The target is an archaeal Trm112 family protein.

Target sequence: MCKLKYRLMDILACPMCRNFPLRLIVFSRDSRYSVKETMRCELYCSYHDGLIEQLKETNCKECYSFEITDGLLICQRCGRWYAIIDEIPIMLPDNFRDRKREREFVERWGDKIPPEILKTLSME

Starting antibody Fv, with heavy and light chains each numbered sequentially: VH: QVQLQQSRAELARPGASVKMSCKASGYEEEKYRIQWVKQRPGQALEWIGYIWPFVDFKKNNQKFKDKATLTADKSSSTAYMQLSSLTSDDSAVYYCARNHSERDYWGQGTTLTVSS VL: DIVLTQSPAILSVTPGDSVSLSCRASQSVRKSLHWYQQRSHESPRLLITYITKLASGIPSRFSGNGSGTDFTLNINSVETEDFGMYFCQQSFKTPKTFGGGTKLEIK

Here is the predicted structure of the unmutated complex.
Amino acid sequence: MCKLKYRLMDILACPMCRNFPLRLIVFSRDSRYSVKETMRCELYCSYHDGLIEQLKETNCKECYSFEITDGLLICQRCGRWYAIIDEIPIMLPDNFRDRKREREFVERWGDKIPPEILKTLSME
Amino acid sequence: QVQLQQSRAELARPGASVKMSCKASGYEEEKYRIQWVKQRPGQALEWIGYIWPFVDFKKNNQKFKDKATLTADKSSSTAYMQLSSLTSDDSAVYYCARNHSERDYWGQGTTLTVSS
Amino acid sequence: DIVLTQSPAILSVTPGDSVSLSCRASQSVRKSLHWYQQRSHESPRLLITYITKLASGIPSRFSGNGSGTDFTLNINSVETEDFGMYFCQQSFKTPKTFGGGTKLEIK
């Protein structure tokens, strides 16, 4: 399995409503030495949080030096959220969501989760 | 500046109950949890649990499930911990704390002495 | 429960020395490892969060490193206010647990 790069957000959409791009919040990432080759995003740069057509420059060499381990993906259309756990985005439709795993994730990262997302959670 | 002010020292007899408080003052975001921690003299800290009023949730360390009851009053920004069926093992300093990203806020501690 | 084992239990140093304190977890806590300082008769104070992140207001002579199960707190050029107890704490799995501590004392 490939390491999770910011560029992956350029192709991820909400599994329920298909909205693109998803908002990324990084809770933890690893740093690496510079990589030799990078690929600029086509539509959306999650590292600079902007559409490629609106960005003058992108620091893709710095971006590629990071690997995302844990974080949060948010659909700004429907408000659904999806965890990134151990470099894996858990992009499941509603009927396959694991509430126990999600509760543990929220307990672990709650201090970094935005209040608007916390308000939508059921911790029972 | 956030401050956590804990209630005064308590002296209790075995078998009694005590309820201590932790009041937050100053500017703060309501989303953060209040943790409770026990420290016996010369010993490591023990996590008792937390109360998370923002999402109406609380969690106890299983070790303290029947010992400590955590509650909160949002209107007064005060968290409470009740310790029941006291024994000498409950004699300790009890801290409340609030974690905020790269910053912690700790109360000054409440000393509980249980003596016969 | 995840057990955190700190070593050494006591570390005697002269101001100006550089030291390293060890924390070993009984299972991986990923990056959810934090360091606290507790001076005599004071509340704990957060030094380092998520292995390497310096807490607000903490001097840069403190640093942390490690991964998974093995973690180190470094104090570069110990100052007199640094003497006291140091605890590691994991927040990866409930119940949260603390190490037994390392006492940093003047030689």
């Amino acid at each position: 399995m490939c390491k999770l790069k910011y560029r992956l957000m350029d192709i991820l959409a909400c599994p329920m409503c298909r909205n693109f791009p998803l908002r990324l919040i990084v809770f933890s990432r690893d740093s690496r030495y510079s990589v030799k080759e990078t690929m600029r995003c086509e539509l959306y740069c999650s590292y600079h949080d902007g559409l490629i057509e609106q960005l003058k420059e992108t620091n893709c060499k710095e971006c590629y030096s990071f690997e995302i381990t844990d974080g949060l993906l948010i659909c700004q259309r429907c408000g659904r959220w999806y965890a990134i756990i151990d470099e894996i985005p858990i992009m499941l439709p509603d009927n396959f969501r694991d509430r126990k795993r999600e509760r543990e994730f929220v307990e672990r990262w709650g201090d970094k989760i935005p209040p608007e997302i916390l308000k939508t959670l059921s911790m029972e | 500046q956030v401050q956590l002010q804990q209630s005064r020292a308590e002296l209790a007899r075995p078998g009694a109950s005590v309820k201590m408080s932790c009041k937050a003052s100053g500017y703060e975001e309501e989303k953060y949890r209040i943790q409770w921690v026990k420290q016996r003299p010369g010993q490591a800290l023990e996590w008792i649990g937390y109360i998370w009023p923002f999402v109406d949730f609380k969690k106890n360390n299983q070790k303290f499930k029947d010992k400590a009851t955590l509650t909160a009053d949002k209107s007064s920004s005060t968290a409470y911990m009740q310790l029941s069926s006291l024994t000498s093992d409950d004699s300790a300093v009890y801290y409340c704390a609030r974690n905020h990203s790269e910053r912690d806020y700790w109360g000054q501690g409440t000393t509980l002495t249980v003596s016969s | 429960d995840i057990v955190l084992t700190q070593s050494p239990a006591i570390l005697s140093v002269t101001p100006g020395d550089s030291v390293s304190l060890s924390c070993r977890a009984s299972q991986s806590v990923r990056k959810s490892l934090h360091w606290y300082q507790q001076r005599s008769h004071e509340s704990p104070r957060l030094l380092i969060t998520y292995i390497t992140k310096l807490a607000s207001g903490i001097p840069s002579r403190f640093s942390g490193n490690g991964s998974g199960t093995d973690f180190t707190l470094n104090i570069n050029s110990v100052e007199t206010e640094d003497f006291g107890m140091y605890f590691c704490q994991q927040s990866f799995k409930t119940p949260k647990t603390f190490g037994g501590g390392t006492k940093l004392e003047i030689k």

All structures and outcomes here are computed predictions, untested by experiment.

Are F to M at heavy position 57 and S to D at heavy 101 likely to make the binder stickier? Yes, likely stickier, and this variant becomes the template. Heavy 57 trades packing against the target's E107 and M123 for V106. Heavy 101, previously without a steady partner, forms a backbone-to-backbone hydrogen bond with target D111. Either mutation could be responsible.

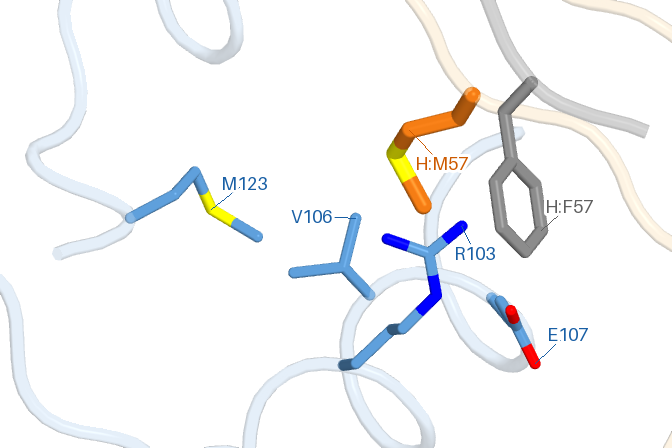
F to M at heavy 57 beside R103, V106, E107 and M123, with the old side chain gray, the new orange and the target blue. These views use one predicted model apiece and draw its polar contacts as dashes; the text goes by what most predictions agree on, which may be fewer bonds.

Would you expect tighter or looser binding from Q to G at heavy 35 with N to L at heavy 99? Much looser, the prediction says. Both original residues only graze target D111, yet the pose shifts and heavy K31 loses target P115 and E116. Perhaps these positions support the binding loops.

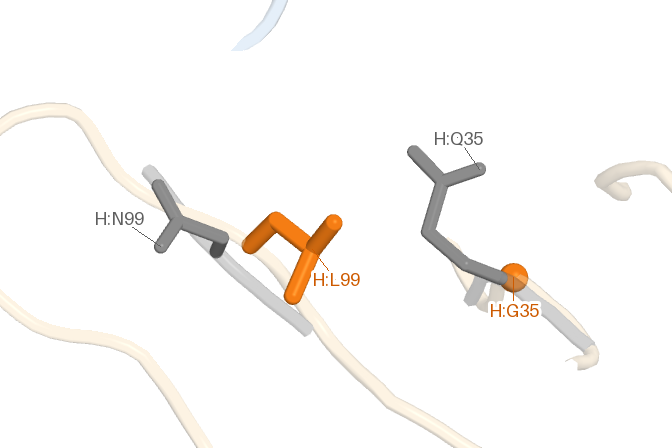
Q to G at heavy 35 and N to L at heavy 99, with the old binder laid onto the new pose and no target residue close enough to draw.

Hypothetically, would V to E at heavy 55 with R to S at light 30 make binding worse or better? Far worse in the prediction, with no reliable pose. The valine lay against target L118 and K119, and the arginine formed salt bridges with target D70 and D86. Placing a charge beside leucine and removing those bridges could both be costly.

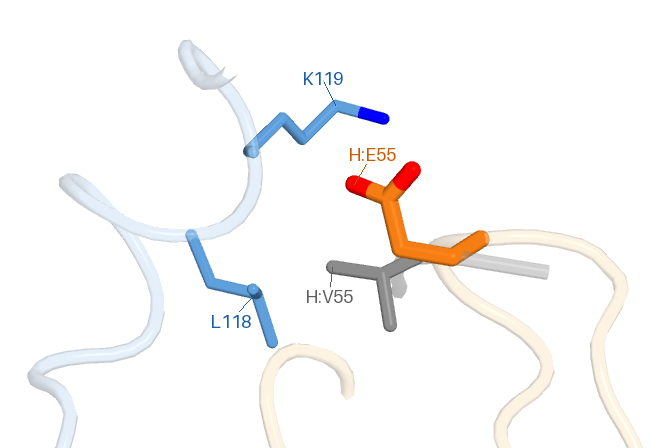
V to E at heavy 55 near target L118 and K119, with the variant laid onto the earlier pose.

Is it correct that W to D at heavy 52 with N to R at heavy 99 outperforms the template? No, it is predicted to underperform badly, and its placement is uncertain. The tryptophan covered target G110 and L118, a nonpolar surface that a small, charged aspartate probably suits poorly, though the arginine may share the blame.

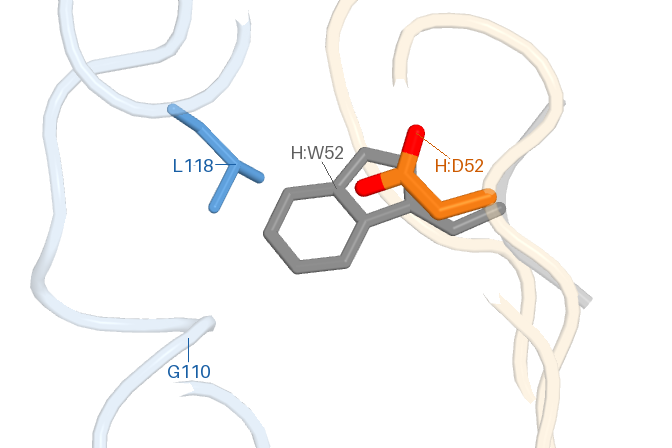
W to D at heavy 52 near target G110 and L118.

Are K to R at heavy 31 and F to V at heavy 54 likely to add stickiness? No, this variant is likely less sticky. Arginine keeps target P115 and hydrogen-bonds to its backbone, but loses the salt bridge to E116. Valine touches target L118, giving up the ring's packing on P115 and K119 and a backbone hydrogen bond to K119.

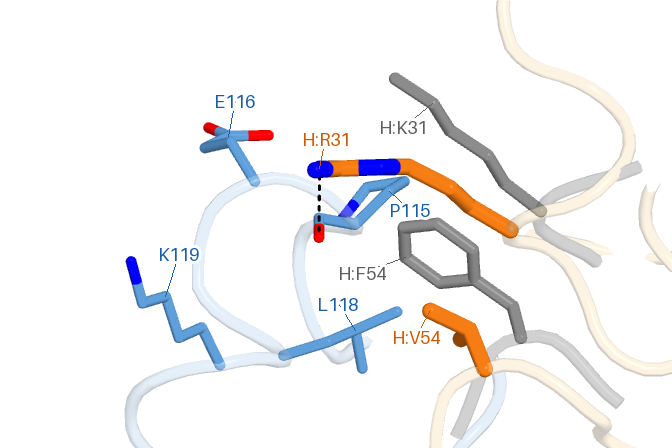
K to R at heavy 31 and F to V at heavy 54 among target P115, E116, L118 and K119.

Can you tell me whether K to L at heavy 31 with F to Y at light 92 binds more tightly or more loosely? More tightly, by prediction, so this is the new template. Leucine also gives up target E116, but rests against P115 and K119, while heavy E28 gains a salt bridge to K119. Removing a positive charge near that lysine may help. Tyrosine preserves phenylalanine's packing and backbone hydrogen bond with target R108.

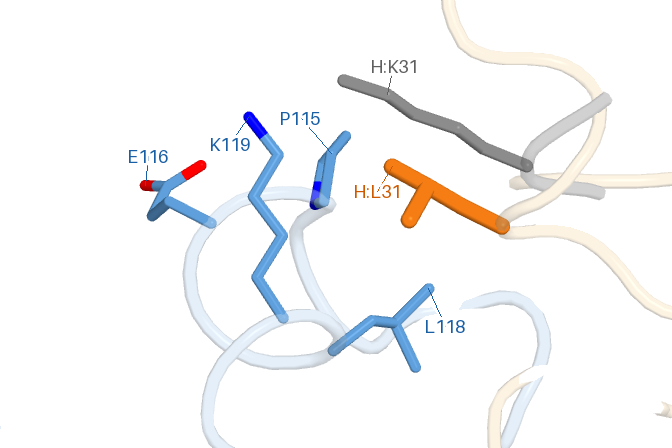
K to L at heavy 31 among target P115, E116, L118 and K119.

Suppose we change Y to S at heavy 50 and F to L at heavy 54: worse or better? Predicted binding is far worse. Leucine retains contact with target L118 and K119, but serine scarcely reaches target E107, which tyrosine both packed against and hydrogen-bonded. That loss is the likelier cause, even though heavy R33 gains a salt bridge to E107.

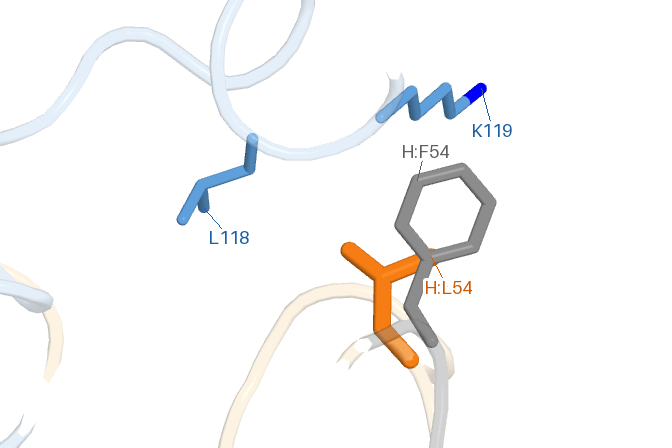
F to L at heavy 54 beside target L118 and K119.

Is it fair to say that N to D at heavy 99 with S to Y at light 91 beats the template? No, it is predicted to fall far behind. Aspartate brings a negative charge close to target D111, where repulsion is plausible. The tyrosine finds no lasting partner, whereas serine brushed target R108.

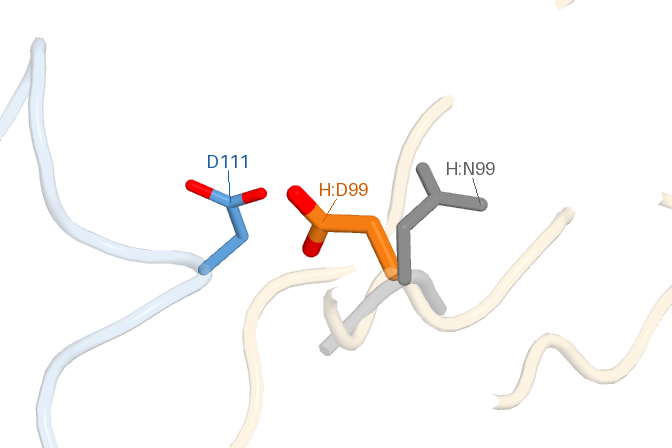
N to D at heavy 99 near target D111.

Are F to H at heavy 54 and V to F at heavy 55 likely to make a stickier binder? Yes, likely stickier, and both enter the template. Histidine still lies against target K119 and hydrogen-bonds to the backbone of L118, where phenylalanine only packed. Valine hardly reached target L121 and M123; the new ring covers both, plus V106 and L118. This hydrophobic patch seems to reward a larger side chain, although the two mutations' contributions cannot be separated.

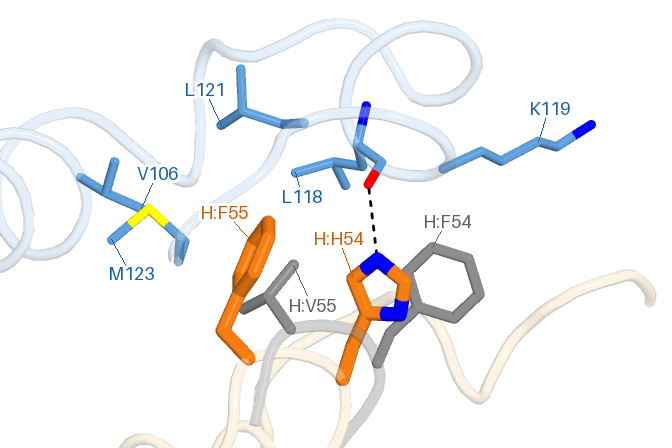
F to H at heavy 54 and V to F at heavy 55 against target V106, L118, K119, L121 and M123.

Would you expect Y to N at heavy 32 with K to M at heavy 59 to tighten or loosen binding? The model has it much looser. Asparagine loses nearly all the ring's packing on target P115 and L118, and uncharged methionine loses the packing and salt bridge with target E107. New salt bridges elsewhere apparently cannot compensate.

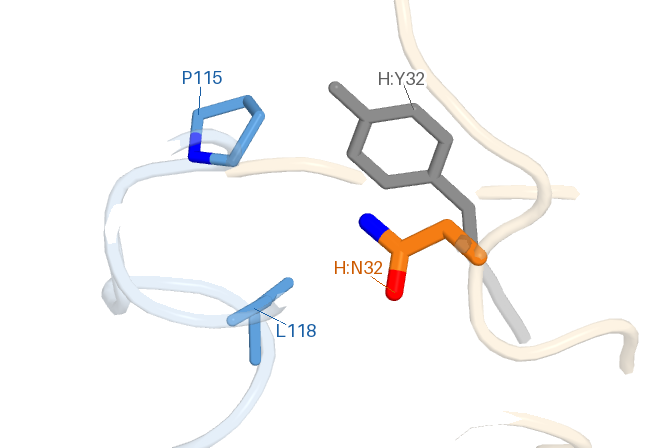
Y to N at heavy 32 near target P115 and L118.

Hypothetically, would N to H at heavy 99 with K to I at light 31 be worse or better? Neither, as predicted, so the template stays. Histidine, like asparagine, only skims target D111. Isoleucine exchanges a salt bridge with target D30 and a hydrogen bond to R29's backbone for packing on S28 and W109, possibly an even trade.

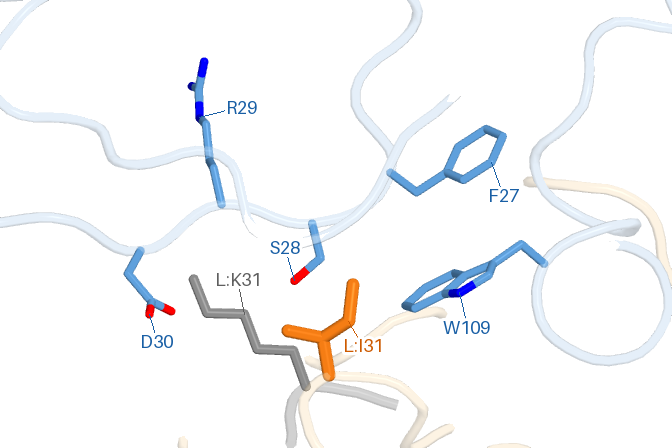
K to I at light 31 among target F27, S28, R29, D30 and W109.

Is it correct that L to P at heavy 31 with Y to M at heavy 50 outperforms the template? No, its predicted binding is far weaker. Proline keeps target K119 and adds L118, but may distort the loop, since heavy E28 loses its salt bridge to K119. Methionine packs against target E107 but cannot supply tyrosine's hydrogen bond.

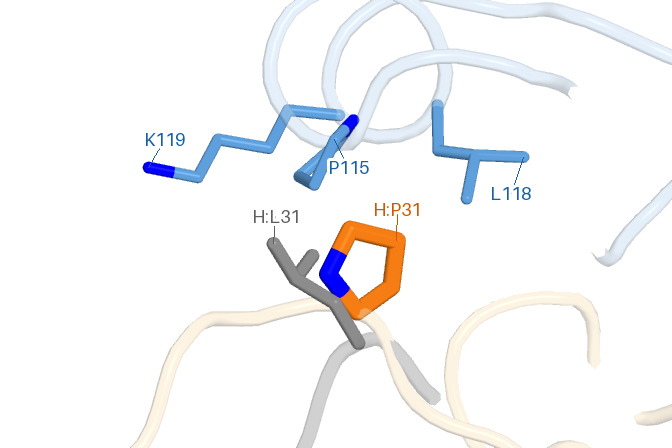
L to P at heavy 31 beside target P115, L118 and K119.

Are Y to F at heavy 32 and S to N at light 32 likely to increase stickiness? No, it is likely about unchanged, and neither is kept. Phenylalanine preserves the packing on target P115 and L118, suggesting that the ring matters more than the hydroxyl. Asparagine rests against target W109, which serine only brushed, without a net gain.

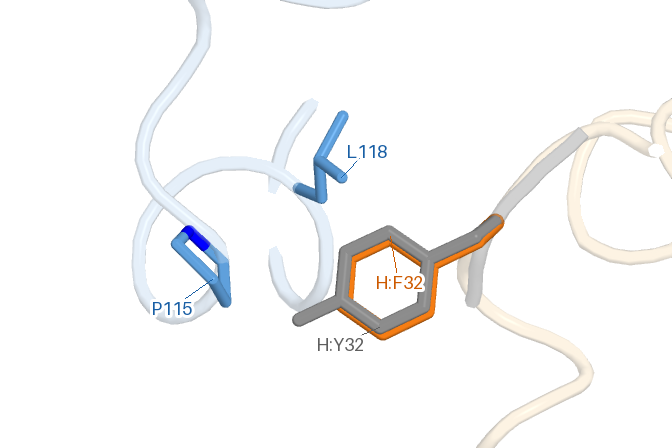
Y to F at heavy 32 against target P115 and L118.

Can you say whether Y to P at heavy 50 with Y to L at light 92 binds more tightly or more loosely? Far more loosely, the model predicts, and no dependable pose emerges. Proline cannot reproduce the hydrogen bond to target E107, and leucine removes the ring that lay against target R108. Either could matter.

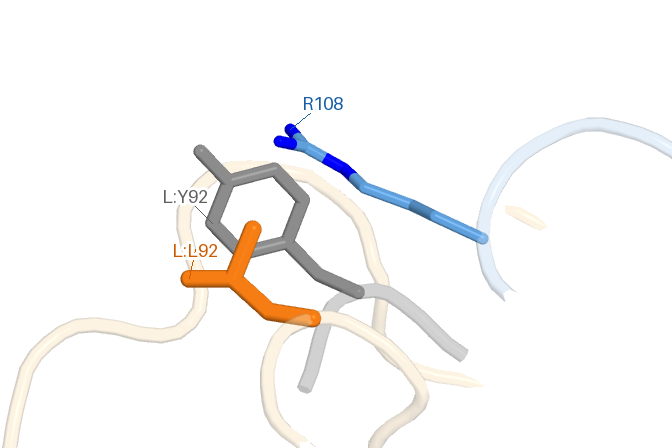
Y to L at light 92 near target R108.

The best design carries heavy L31, H54, F55, M57 and D101 with light Y92. It has a confidently modelled interface and is predicted to bind far better than the start.

Final sequence: VH: QVQLQQSRAELARPGASVKMSCKASGYEEELYRIQWVKQRPGQALEWIGYIWPHFDMKKNNQKFKDKATLTADKSSSTAYMQLSSLTSDDSAVYYCARNHDERDYWGQGTTLTVSS VL: DIVLTQSPAILSVTPGDSVSLSCRASQSVRKSLHWYQQRSHESPRLLITYITKLASGIPSRFSGNGSGTDFTLNINSVETEDFGMYFCQQSYKTPKTFGGGTKLEIK

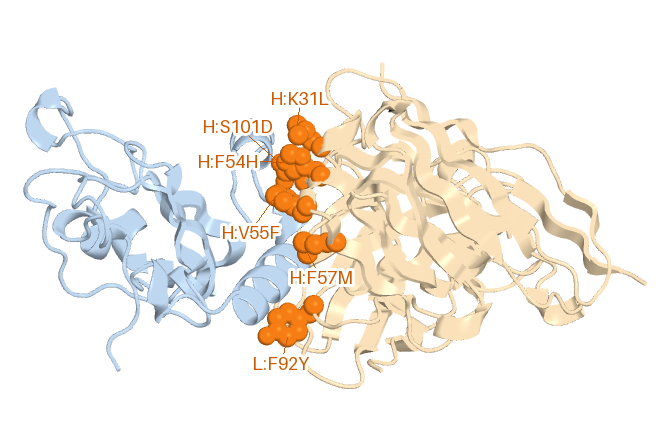
The final complex, target pale blue and binder pale orange, with side chains that differ from the start as orange spheres.

What, then, does this target want? The predictions favor aromatic rings at heavy 32, 52 and 55 over the nonpolar surface formed by its V106, G110, P115, L118, L121 and M123. Around target K119, they favor heavy L31, H54 and acidic E28. Target E107 is served by a hydrogen bond from heavy Y50 and a salt bridge from heavy K59, and target D111 by the backbone of heavy D101. On the light chain, R30 pairs with target D70 and D86, and an aromatic at 92 meets R108.

Because mutations came in pairs, the cautions are inferences: avoid shrinking those rings, replacing heavy Y50, removing the charge at heavy 59 or light 30, or adding charge at heavy 52, 55 or 99.